# Nanobody design against a YkgJ family cysteine cluster protein

The target is a YkgJ family cysteine cluster protein from Candidatus Aminicenantes bacterium.

Target sequence: MSFFHSSDSLAFNLNLHSPFDFICLKCCSCCYQRHIELNELEIARLSQFLEIPESELIKKFLIPGQKPSLRTKEDGSCIFLNQAGCQIHPARPLVCRLYPLGLLFGQDGEEKWGLMPTHPDCLGIFVQEKTLEEYLLSQGAIPYLQFERQLRNKGK

Starting nanobody, numbered sequentially along the chain: QVQLVESGGGLVQAGDSLRLSCAASGRTFSTAAMGWFRQALGKEREFVAVIFSPGGATYYTDSVKGRFTISRDNAKNTVYLQMNSLKPEDTAVYYCARHKSDGPGIINLGEDPFYWGQGTQVTVSS

Here is the predicted structure of the unmutated complex.
């Protein structure tokens, strides 16, 4: 039986000043086969966007666990994906704002940024017209990143 | 419950290769980031390598880059560490770990992993 194996090694050698930009062409290939856990901020913002209580959001759209995660449909796609695209794009979680970037918090507390492999069918285009920080700002990622940093500091 | 069982350790000469295996049982192996840590005698446990899920992106501590390769086989619920060009400094107990998942693009190496194996000894003589 065939199976999936690991991809190439990542360097995690980017920082906020590195040249980076990514132009999403909204093909939504990145919405398949993803495990996306939500923190309290993400749940609250999604609840506000959908105009439903958090308890209803959790019950209908999330899988319970130590950290709730987005449900997937039978075809492996995110519960919020339809033929018109992502129904929650303005309120999407941090990892969906970071794509295709990865964030690693090292044992020394240093933030390291790297490029994650894109889905093979992803149509997005890499350019180097902005800095990584400007990209994050354009994706609305900053408030979500600040929350993640606070969570890491509380774990100290 | 999740159980992690490492195997493949042993005594080898410098320059030799070893392949470690970690058999995982329990839920959601295919959705978890998996890693290897090691602890040399008298030292704190240190990060060696991690493999993300899905897509298989990897990251390594500097001292093993180019020599060690982490991989996973989701059908067998198994993670591997191929260790080439072994050095005496690689002598340690090697632990497989399942990280707390914050999603496929975020990992915090400063947190203790969610589950650890029992460890397997690797000894590299000069």
């Amino acid at each position: 039986m065939s199976f999936f194996h690991s991809s190439d090694s990542l360097a995690f050698n980017l920082n906020l000043h590195s040249p980076f930009d990514f132009i999403c062409l909204k093909c939504c290939s990145c919405c398949y086969q993803r495990h996306i856990e939500l923190n309290e901020l993400e749940i609250a913002r999604l609840s506000q966007f959908l105009e439903i209580p958090e308890s209803e959001l959790i019950k209908k759209f999330l899988i319970p666990g130590q950290k709730p995660s987005l449900r997937t449909k039978e075809d492996g796609s995110c519960i919020f994906l339809n033929q018109a695209g992502c129904q929650i794009h303005p309120a999407r979680p941090l990892v969906c704002r970071l794509y295709p970037l990865g964030l690693l918090f090292g044992q020394d507390g240093e933030e390291k940024w790297g490029l994650m492999p894109t889905h093979p069918d992803c149509l997005g285009i890499f350019v180097q017209e902005k800095t990584l920080e400007e990209y994050l700002l354009s994706q609305g990622a900053i408030p979500y990143l600040q929350f993640e940093r606070q969570l890491r500091n509380k774990g100290k | 419950q999740v159980q992690l069982v490492e195997s493949g350790g042993g005594l080898v000469q410098a320059g030799d290769s070893l392949r470690l295996s970690c058999a995982a049982s329990g839920r959601t192996f295919s959705t978890a980031a998996m890693g290897w840590f090691r602890q040399a005698l008298g030292k704190e446990r240190e990060f060696v390598a991690v493999i993300f899920s899905p897509g298989g992106a990897t990251y390594y501590t500097d001292s093993v880059k180019g020599r060690f390769t982490i991989s996973r086989d989701n059908a067998k619920n198994t993670v591997y560490l191929q260790m080439n060009s072994l050095k005496p400094e690689d002598t340690a107990v090697y632990y497989c770990a399942r990280h707390k998942s914050d999603g496929p693009g975020i990992i915090n190496l400063g947190e203790d992993p969610f589950y650890w194996g029992q460890g397997t000894q690797v000894t590299v003589s000069s």

All structures here are models, and the effects on binding are predictions that no experiment has tested.

## Round 1: Asp102

Mutating aspartate 102 to alanine in CDR3 leaves predicted affinity about the same. The aspartate forms a salt bridge with target Lys67 but lies near the like charges of target Glu37 and Glu148. Alanine removes both attraction and repulsion, which may cancel out. Asp102 stays.

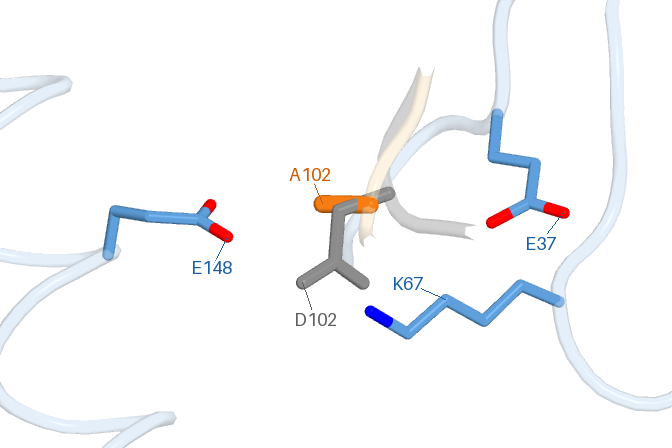
Aspartate 102 to alanine, with the old side chain in gray, the new one in orange and target Glu37, Lys67 and Glu148 in blue. In every panel, a dashed line is a polar contact in that particular model; the text counts only contacts that most of the models share.

## Round 2: Ile107

Changing isoleucine 107 to valine in CDR3 is predicted to improve binding. Both residues make backbone hydrogen bonds with Leu103 and Phe105 in a target strand. Valine keeps the β-branching that suits strand pairing, but the unchanged contacts do not explain the gain. Val107 enters the working design.

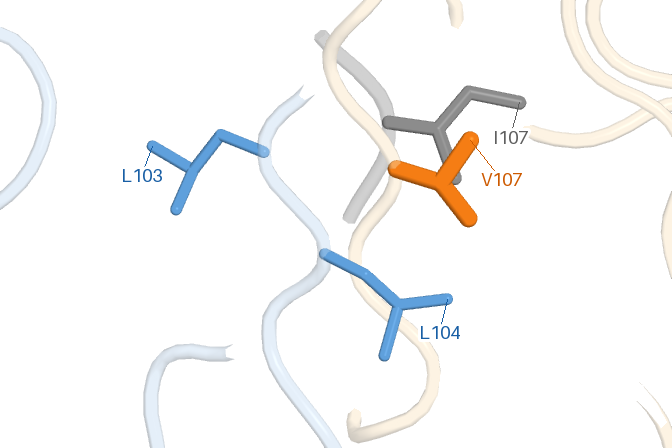
Isoleucine 107 to valine, beside target Leu103 and Leu104.

## Round 3: Phe52, Pro54 and Leu109

This round combines phenylalanine 52 to leucine and proline 54 to isoleucine in CDR2 with leucine 109 to proline in CDR3. The predicted effect is strongly negative, and the complex cannot be modeled reliably.

In the working design, Phe52 rests against target Phe12, Leu103, Leu104 and Met116, while Pro54 has no consistent contact. Leu109 pairs its backbone with target Phe105, which proline, lacking an amide hydrogen, might disrupt. No single mutation can be blamed, and none is kept.

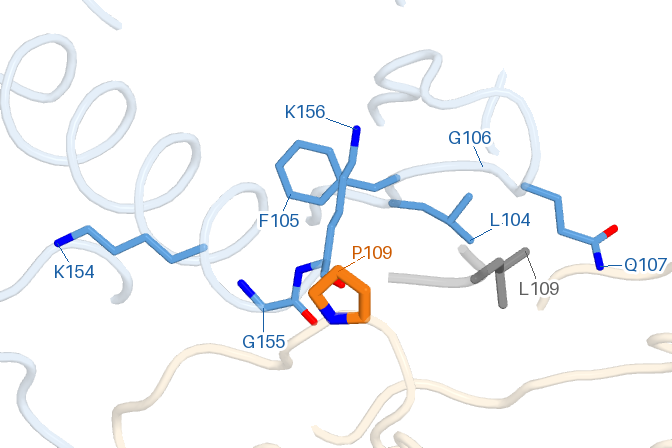
Leucine 109 to proline near target Leu104, Phe105 and Gly106, with the variant laid onto the earlier design's pose.

## Round 4: Phe52

On its own, phenylalanine 52 to tryptophan is predicted to impair binding. No dependable pose emerges, so the new contacts are unknown. The larger indole may not fit the hydrophobic space that phenylalanine occupies among target Phe12, Leu104 and Met116. Phe52 remains.

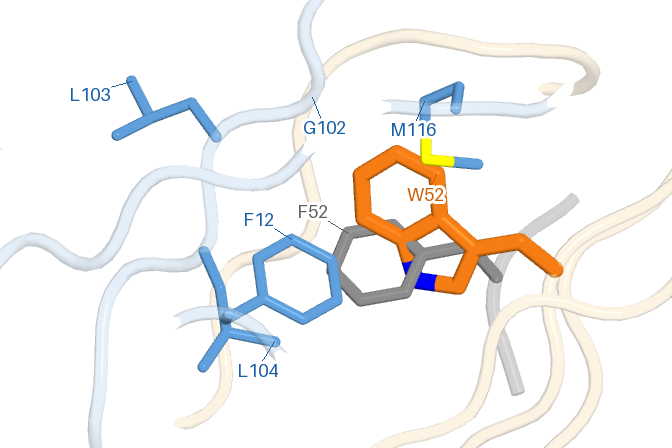
Phenylalanine 52 to tryptophan, among target Phe12, Leu103, Leu104 and Met116.

## Round 5: Ala57

With alanine 57 to proline in CDR2, predicted affinity is higher. Alanine touches target Phe12 and Met116, and proline extends that contact to Leu10, Ala11 and Leu115. Binder Ile106 also reaches target Leu103. The ring probably covers more nonpolar surface and may stiffen the loop. Pro57 is carried forward.

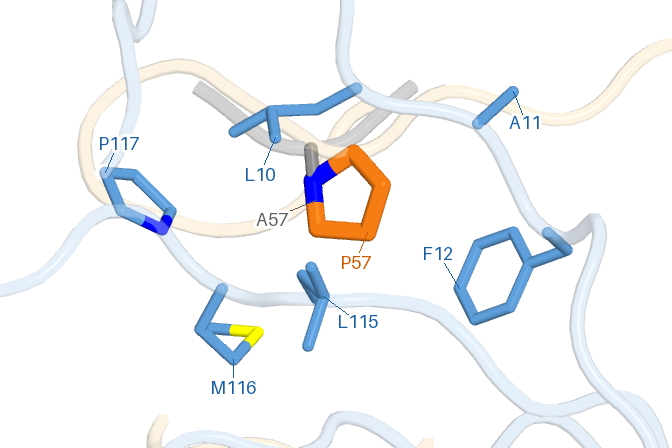
Alanine 57 to proline, against target Leu10, Ala11, Phe12, Leu115 and Met116.

## Round 6: Tyr59

Replacing tyrosine 59 with histidine in CDR2 has a neutral predicted effect. Either ring lies against target Phe12, Leu104 and Lys112, suggesting that the tyrosine hydroxyl contributes little. The working design keeps Tyr59.

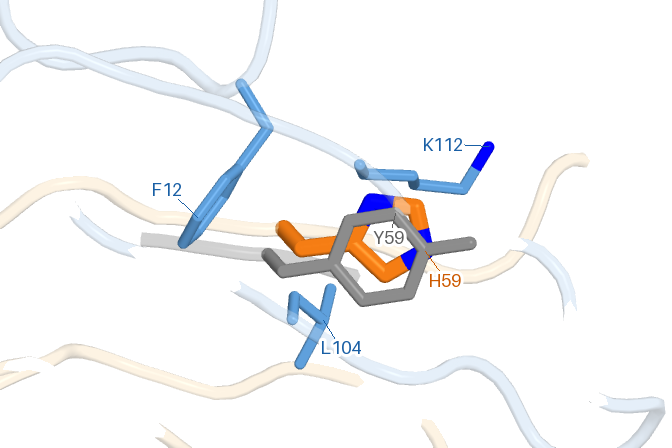
Tyrosine 59 to histidine, beside target Phe12, Leu104 and Lys112.

## Round 7: Phe52, Asp102 and Val107

Together, phenylalanine 52 to glycine, aspartate 102 to serine and valine 107 to lysine are predicted to impair binding severely. The binder finds no credible placement. Glycine removes the ring that meets target Phe12, Leu104 and Met116, lysine brings a charge to the paired strand, and serine removes the charge near target Glu37. Their effects cannot be separated, and all are dropped.

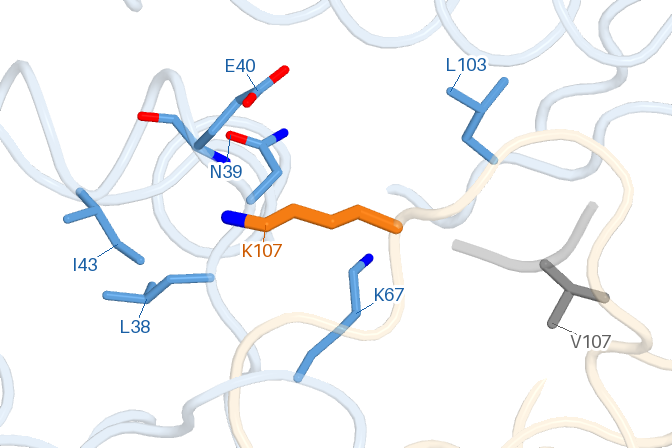
Valine 107 to lysine near target Glu40, Lys67 and Leu103, with the variant laid onto the earlier design's pose.

## Round 8: Pro113

For proline 113 to asparagine in CDR3, the predicted effect is positive. Proline has no stable target contact and asparagine only grazes target Gly155, but the pose shifts. Binder Arg27 gains a salt bridge with target Glu37, while framework Phe37 and the Arg45 backbone engage target Gln107. Binder Pro57 loses target Leu115, and binder Phe114 loses target Gln66.

Releasing proline's backbone constraint may let the nanobody settle differently, making the benefit indirect. Asn113 joins the working design.

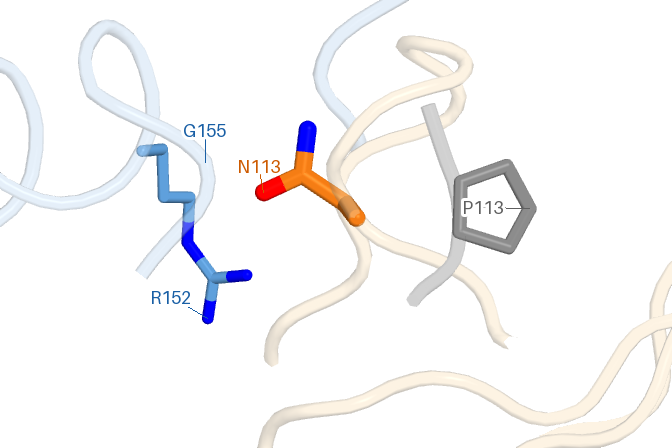
Proline 113 to asparagine near target Arg152 and Gly155, with the old binder laid onto the new pose.

## Round 9: Pro54

Predicted affinity hardly changes with proline 54 to isoleucine. Proline makes no lasting contact, and isoleucine only brushes target Gln33, Arg34, Met116 and Pro117, apparently too lightly to matter. Pro54 is retained. This tolerance points toward the mutations at 52 or 109 in round 3, although the background differs.

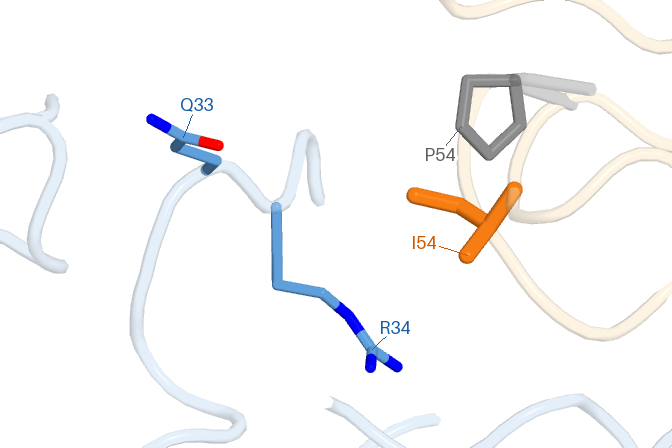
Proline 54 to isoleucine near target Gln33 and Arg34, with the old binder laid onto the new pose.

## Round 10: Tyr59, Ile106 and Asn113

Tyrosine 59 to phenylalanine, isoleucine 106 to threonine in CDR3 and asparagine 113 to histidine jointly give much lower predicted affinity. Phe59 still meets target Phe12 and Leu104, adding Lys112, and His113 merely skims target Lys156. The clearest change is at 106, where isoleucine contacts target Leu94, Val95, Leu98 and Phe105, but threonine contacts only Leu103.

A smaller, polar residue in this hydrophobic patch is a plausible cause, though it is not isolated. Binder Arg27, Phe37 and Tyr60 also lose contacts. The set is discarded.

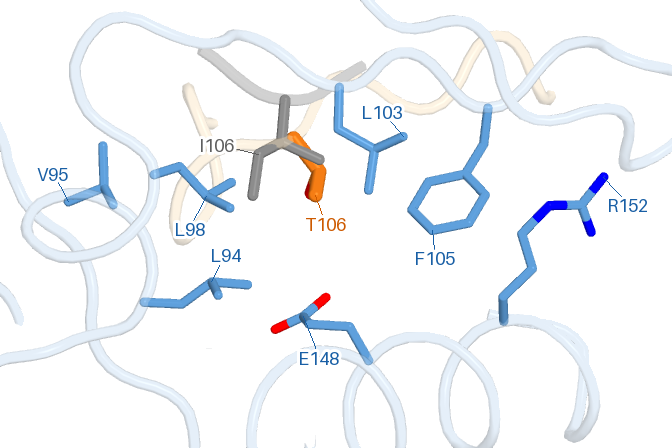
Isoleucine 106 to threonine, among target Leu94, Val95, Leu98, Leu103 and Phe105.

## Round 11: Asp102

The mutation of aspartate 102 to isoleucine has a negative predicted effect. In the current pose, aspartate lies against target Glu37 and hydrogen-bonds to it through its own backbone, despite their like charges. Isoleucine loses that bond and makes only glancing contact with target Glu37, Val95 and Glu148.

The salt bridge from binder Arg27 to target Glu37 also goes, as does the contact from binder Leu109 to target Gln107. β-branching may suit this part of the loop poorly. Asp102 stays.

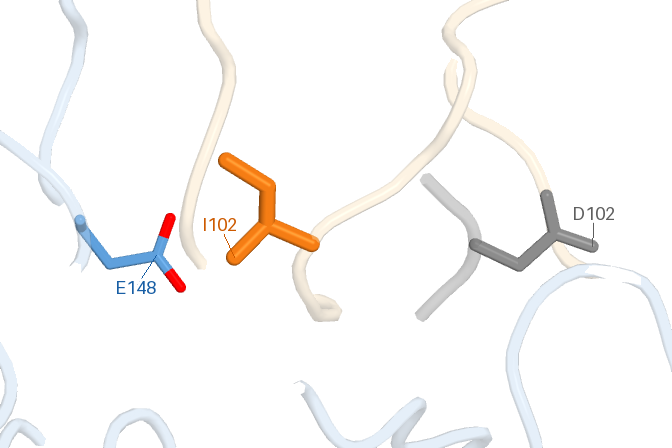
Aspartate 102 to isoleucine near target Glu148, with the old binder laid onto the new pose.

## Round 12: Asn108

Asparagine 108 to serine in CDR3 is predicted to leave binding much as it is. Serine preserves contact with target Phe105 and Arg152 and adds a hydrogen bond to Arg152, while binder Tyr60 loses target Ser9. The new bond may do little more than replace one to water. Asn108 is kept.

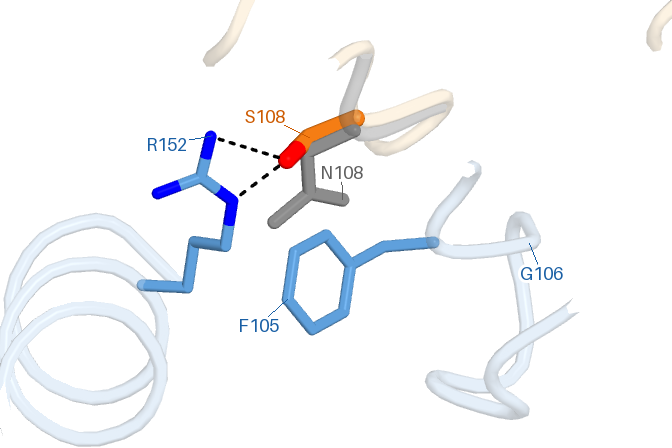
Asparagine 108 to serine, beside target Phe105 and Arg152.

## Round 13: Asp102

Reversing the charge, aspartate 102 to arginine, brings no clear change in predicted affinity. Arginine removes the repulsion with target Glu37, hydrogen-bonds to its backbone and forms salt bridges with target Glu42 and Glu148. Binder Pro104 gains target Val95, but binder Arg27 loses its salt bridge, and binder Pro57 and Tyr60 lose contacts. These losses and the cost of desolvating charges may offset the gains. The mutation is not adopted.

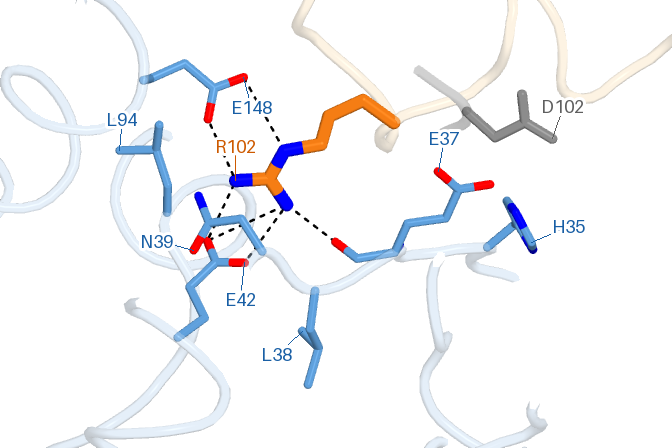
Aspartate 102 to arginine, near target Glu37, Glu42 and Glu148.

## Round 14: Gly56, Asp102 and Gly103

Combining glycine 56 to asparagine in CDR2 with aspartate 102 to leucine and glycine 103 to asparagine in CDR3 is predicted to improve binding. Position 56 loses a faint touch on target Phe4. Leu102 sheds the negative charge, keeps the backbone bond to target Glu37 and leans on target His35. Where Gly103 only grazes His35, Asn103 hydrogen-bonds to the target Glu37 backbone and contacts Glu37 and Val95.

Binder Ser101 also bonds to target Glu37, and binder Pro104 reaches target Val95. Binder Arg27, Phe37 and Ile106 lose target Glu37, Gln107 and Val95, respectively. Neutral hydrogen bonding around Glu37 may explain the gain, but no mutation can be credited alone. All three enter the working design.

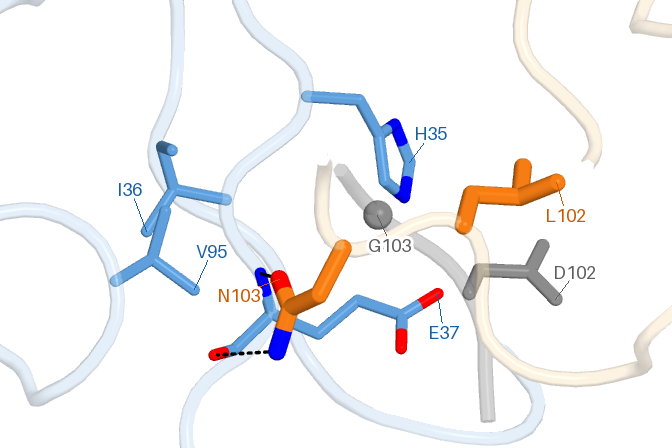
Aspartate 102 to leucine and glycine 103 to asparagine, beside target His35, Ile36, Glu37 and Val95.

## Round 15: Asp112

The predicted effect of aspartate 112 to histidine in CDR3 is negligible. Aspartate sits against target Gly155, and histidine touches it more lightly, so this contact seems to matter little. Asp112 remains.

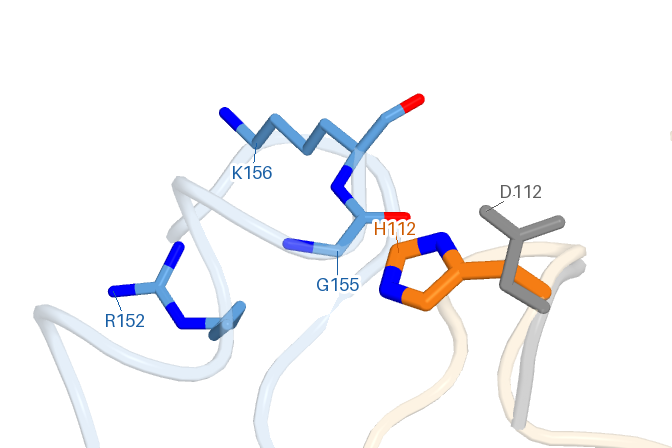
Aspartate 112 to histidine, near target Arg152, Gly155 and Lys156.

## Round 16: Tyr59, Pro104 and Ile106

With tyrosine 59 to threonine, proline 104 to histidine in CDR3 and isoleucine 106 to methionine, predicted affinity is essentially unchanged. Thr59 keeps target Phe12 but loses Leu104 and Lys112. His104 retains target Arg34 and Val95, trades Ile36 for Met116 and adds a backbone bond with His35. Met106 holds target Leu94 and exchanges Leu98 for Val95 and Glu148.

Binder Phe47 and Asn103 lose target Gln107 and Val95, respectively. Gains and losses may balance, and none of the mutations is kept.

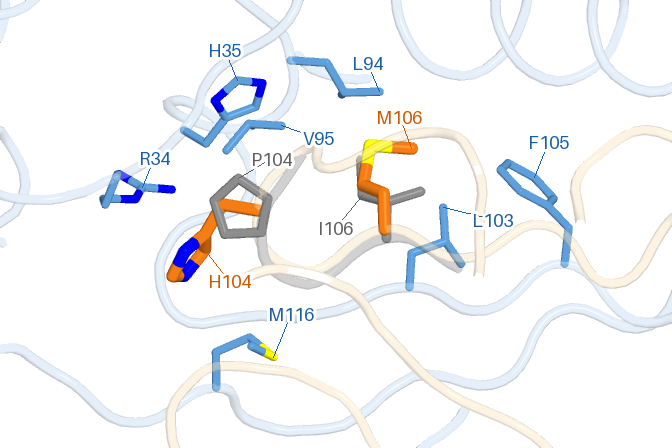
Proline 104 to histidine and isoleucine 106 to methionine, near target Arg34, His35, Leu94, Val95 and Met116.

## The final design

The best design comes from round 14 and carries Asn56, Pro57, Leu102, Asn103, Val107 and Asn113. Its predicted affinity is much higher than that of the starting nanobody, and its interface is modeled with confidence.

Final sequence: QVQLVESGGGLVQAGDSLRLSCAASGRTFSTAAMGWFRQALGKEREFVAVIFSPGNPTYYTDSVKGRFTISRDNAKNTVYLQMNSLKPEDTAVYYCARHKSLNPGIVNLGEDNFYWGQGTQVTVSS

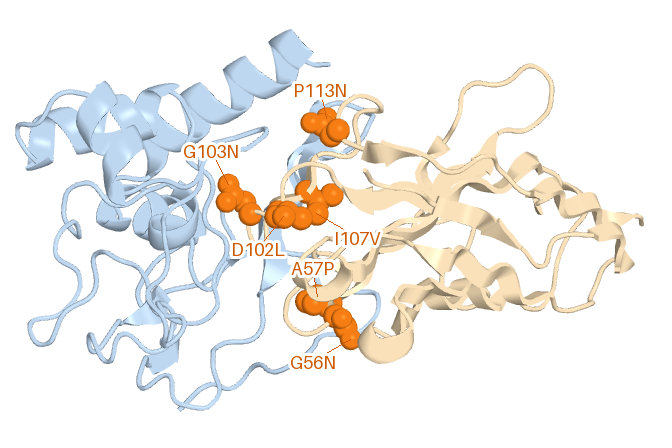
The final complex, with the target in pale blue, the binder in pale orange and the side chains that differ from the start as orange spheres.

## What this target wants from a binder

The predictions favor a CDR3 that pairs with the target strand at Leu103 and Phe105 through the backbones of binder Gly105, Val107 and Leu109. Valine is preferred to isoleucine at 107. Beside it, binder position 106 appears to need a sizable hydrophobic side chain facing target Leu94 and its helix neighbors.

In CDR2, the models favor Phe52 and Pro57 on the nonpolar surface around target Phe12 and Met116, with some latitude at 59. Around target Glu37, they favor the uncharged combination of binder Ser101, Leu102 and Asn103, while added salt bridges from position 102 bring no net gain. Asparagine at binder 113 is preferred to proline and accompanies a pose in which the framework meets target Gln107. The substitutions tried alone at binder 54, 108 and 112 make little predicted difference.

The predictions argue against tryptophan at binder 52 and isoleucine at 102. Smaller residues at 52, threonine at 106, lysine at 107 and proline at 109 also warrant caution, though each appears only within an unfavorable combination.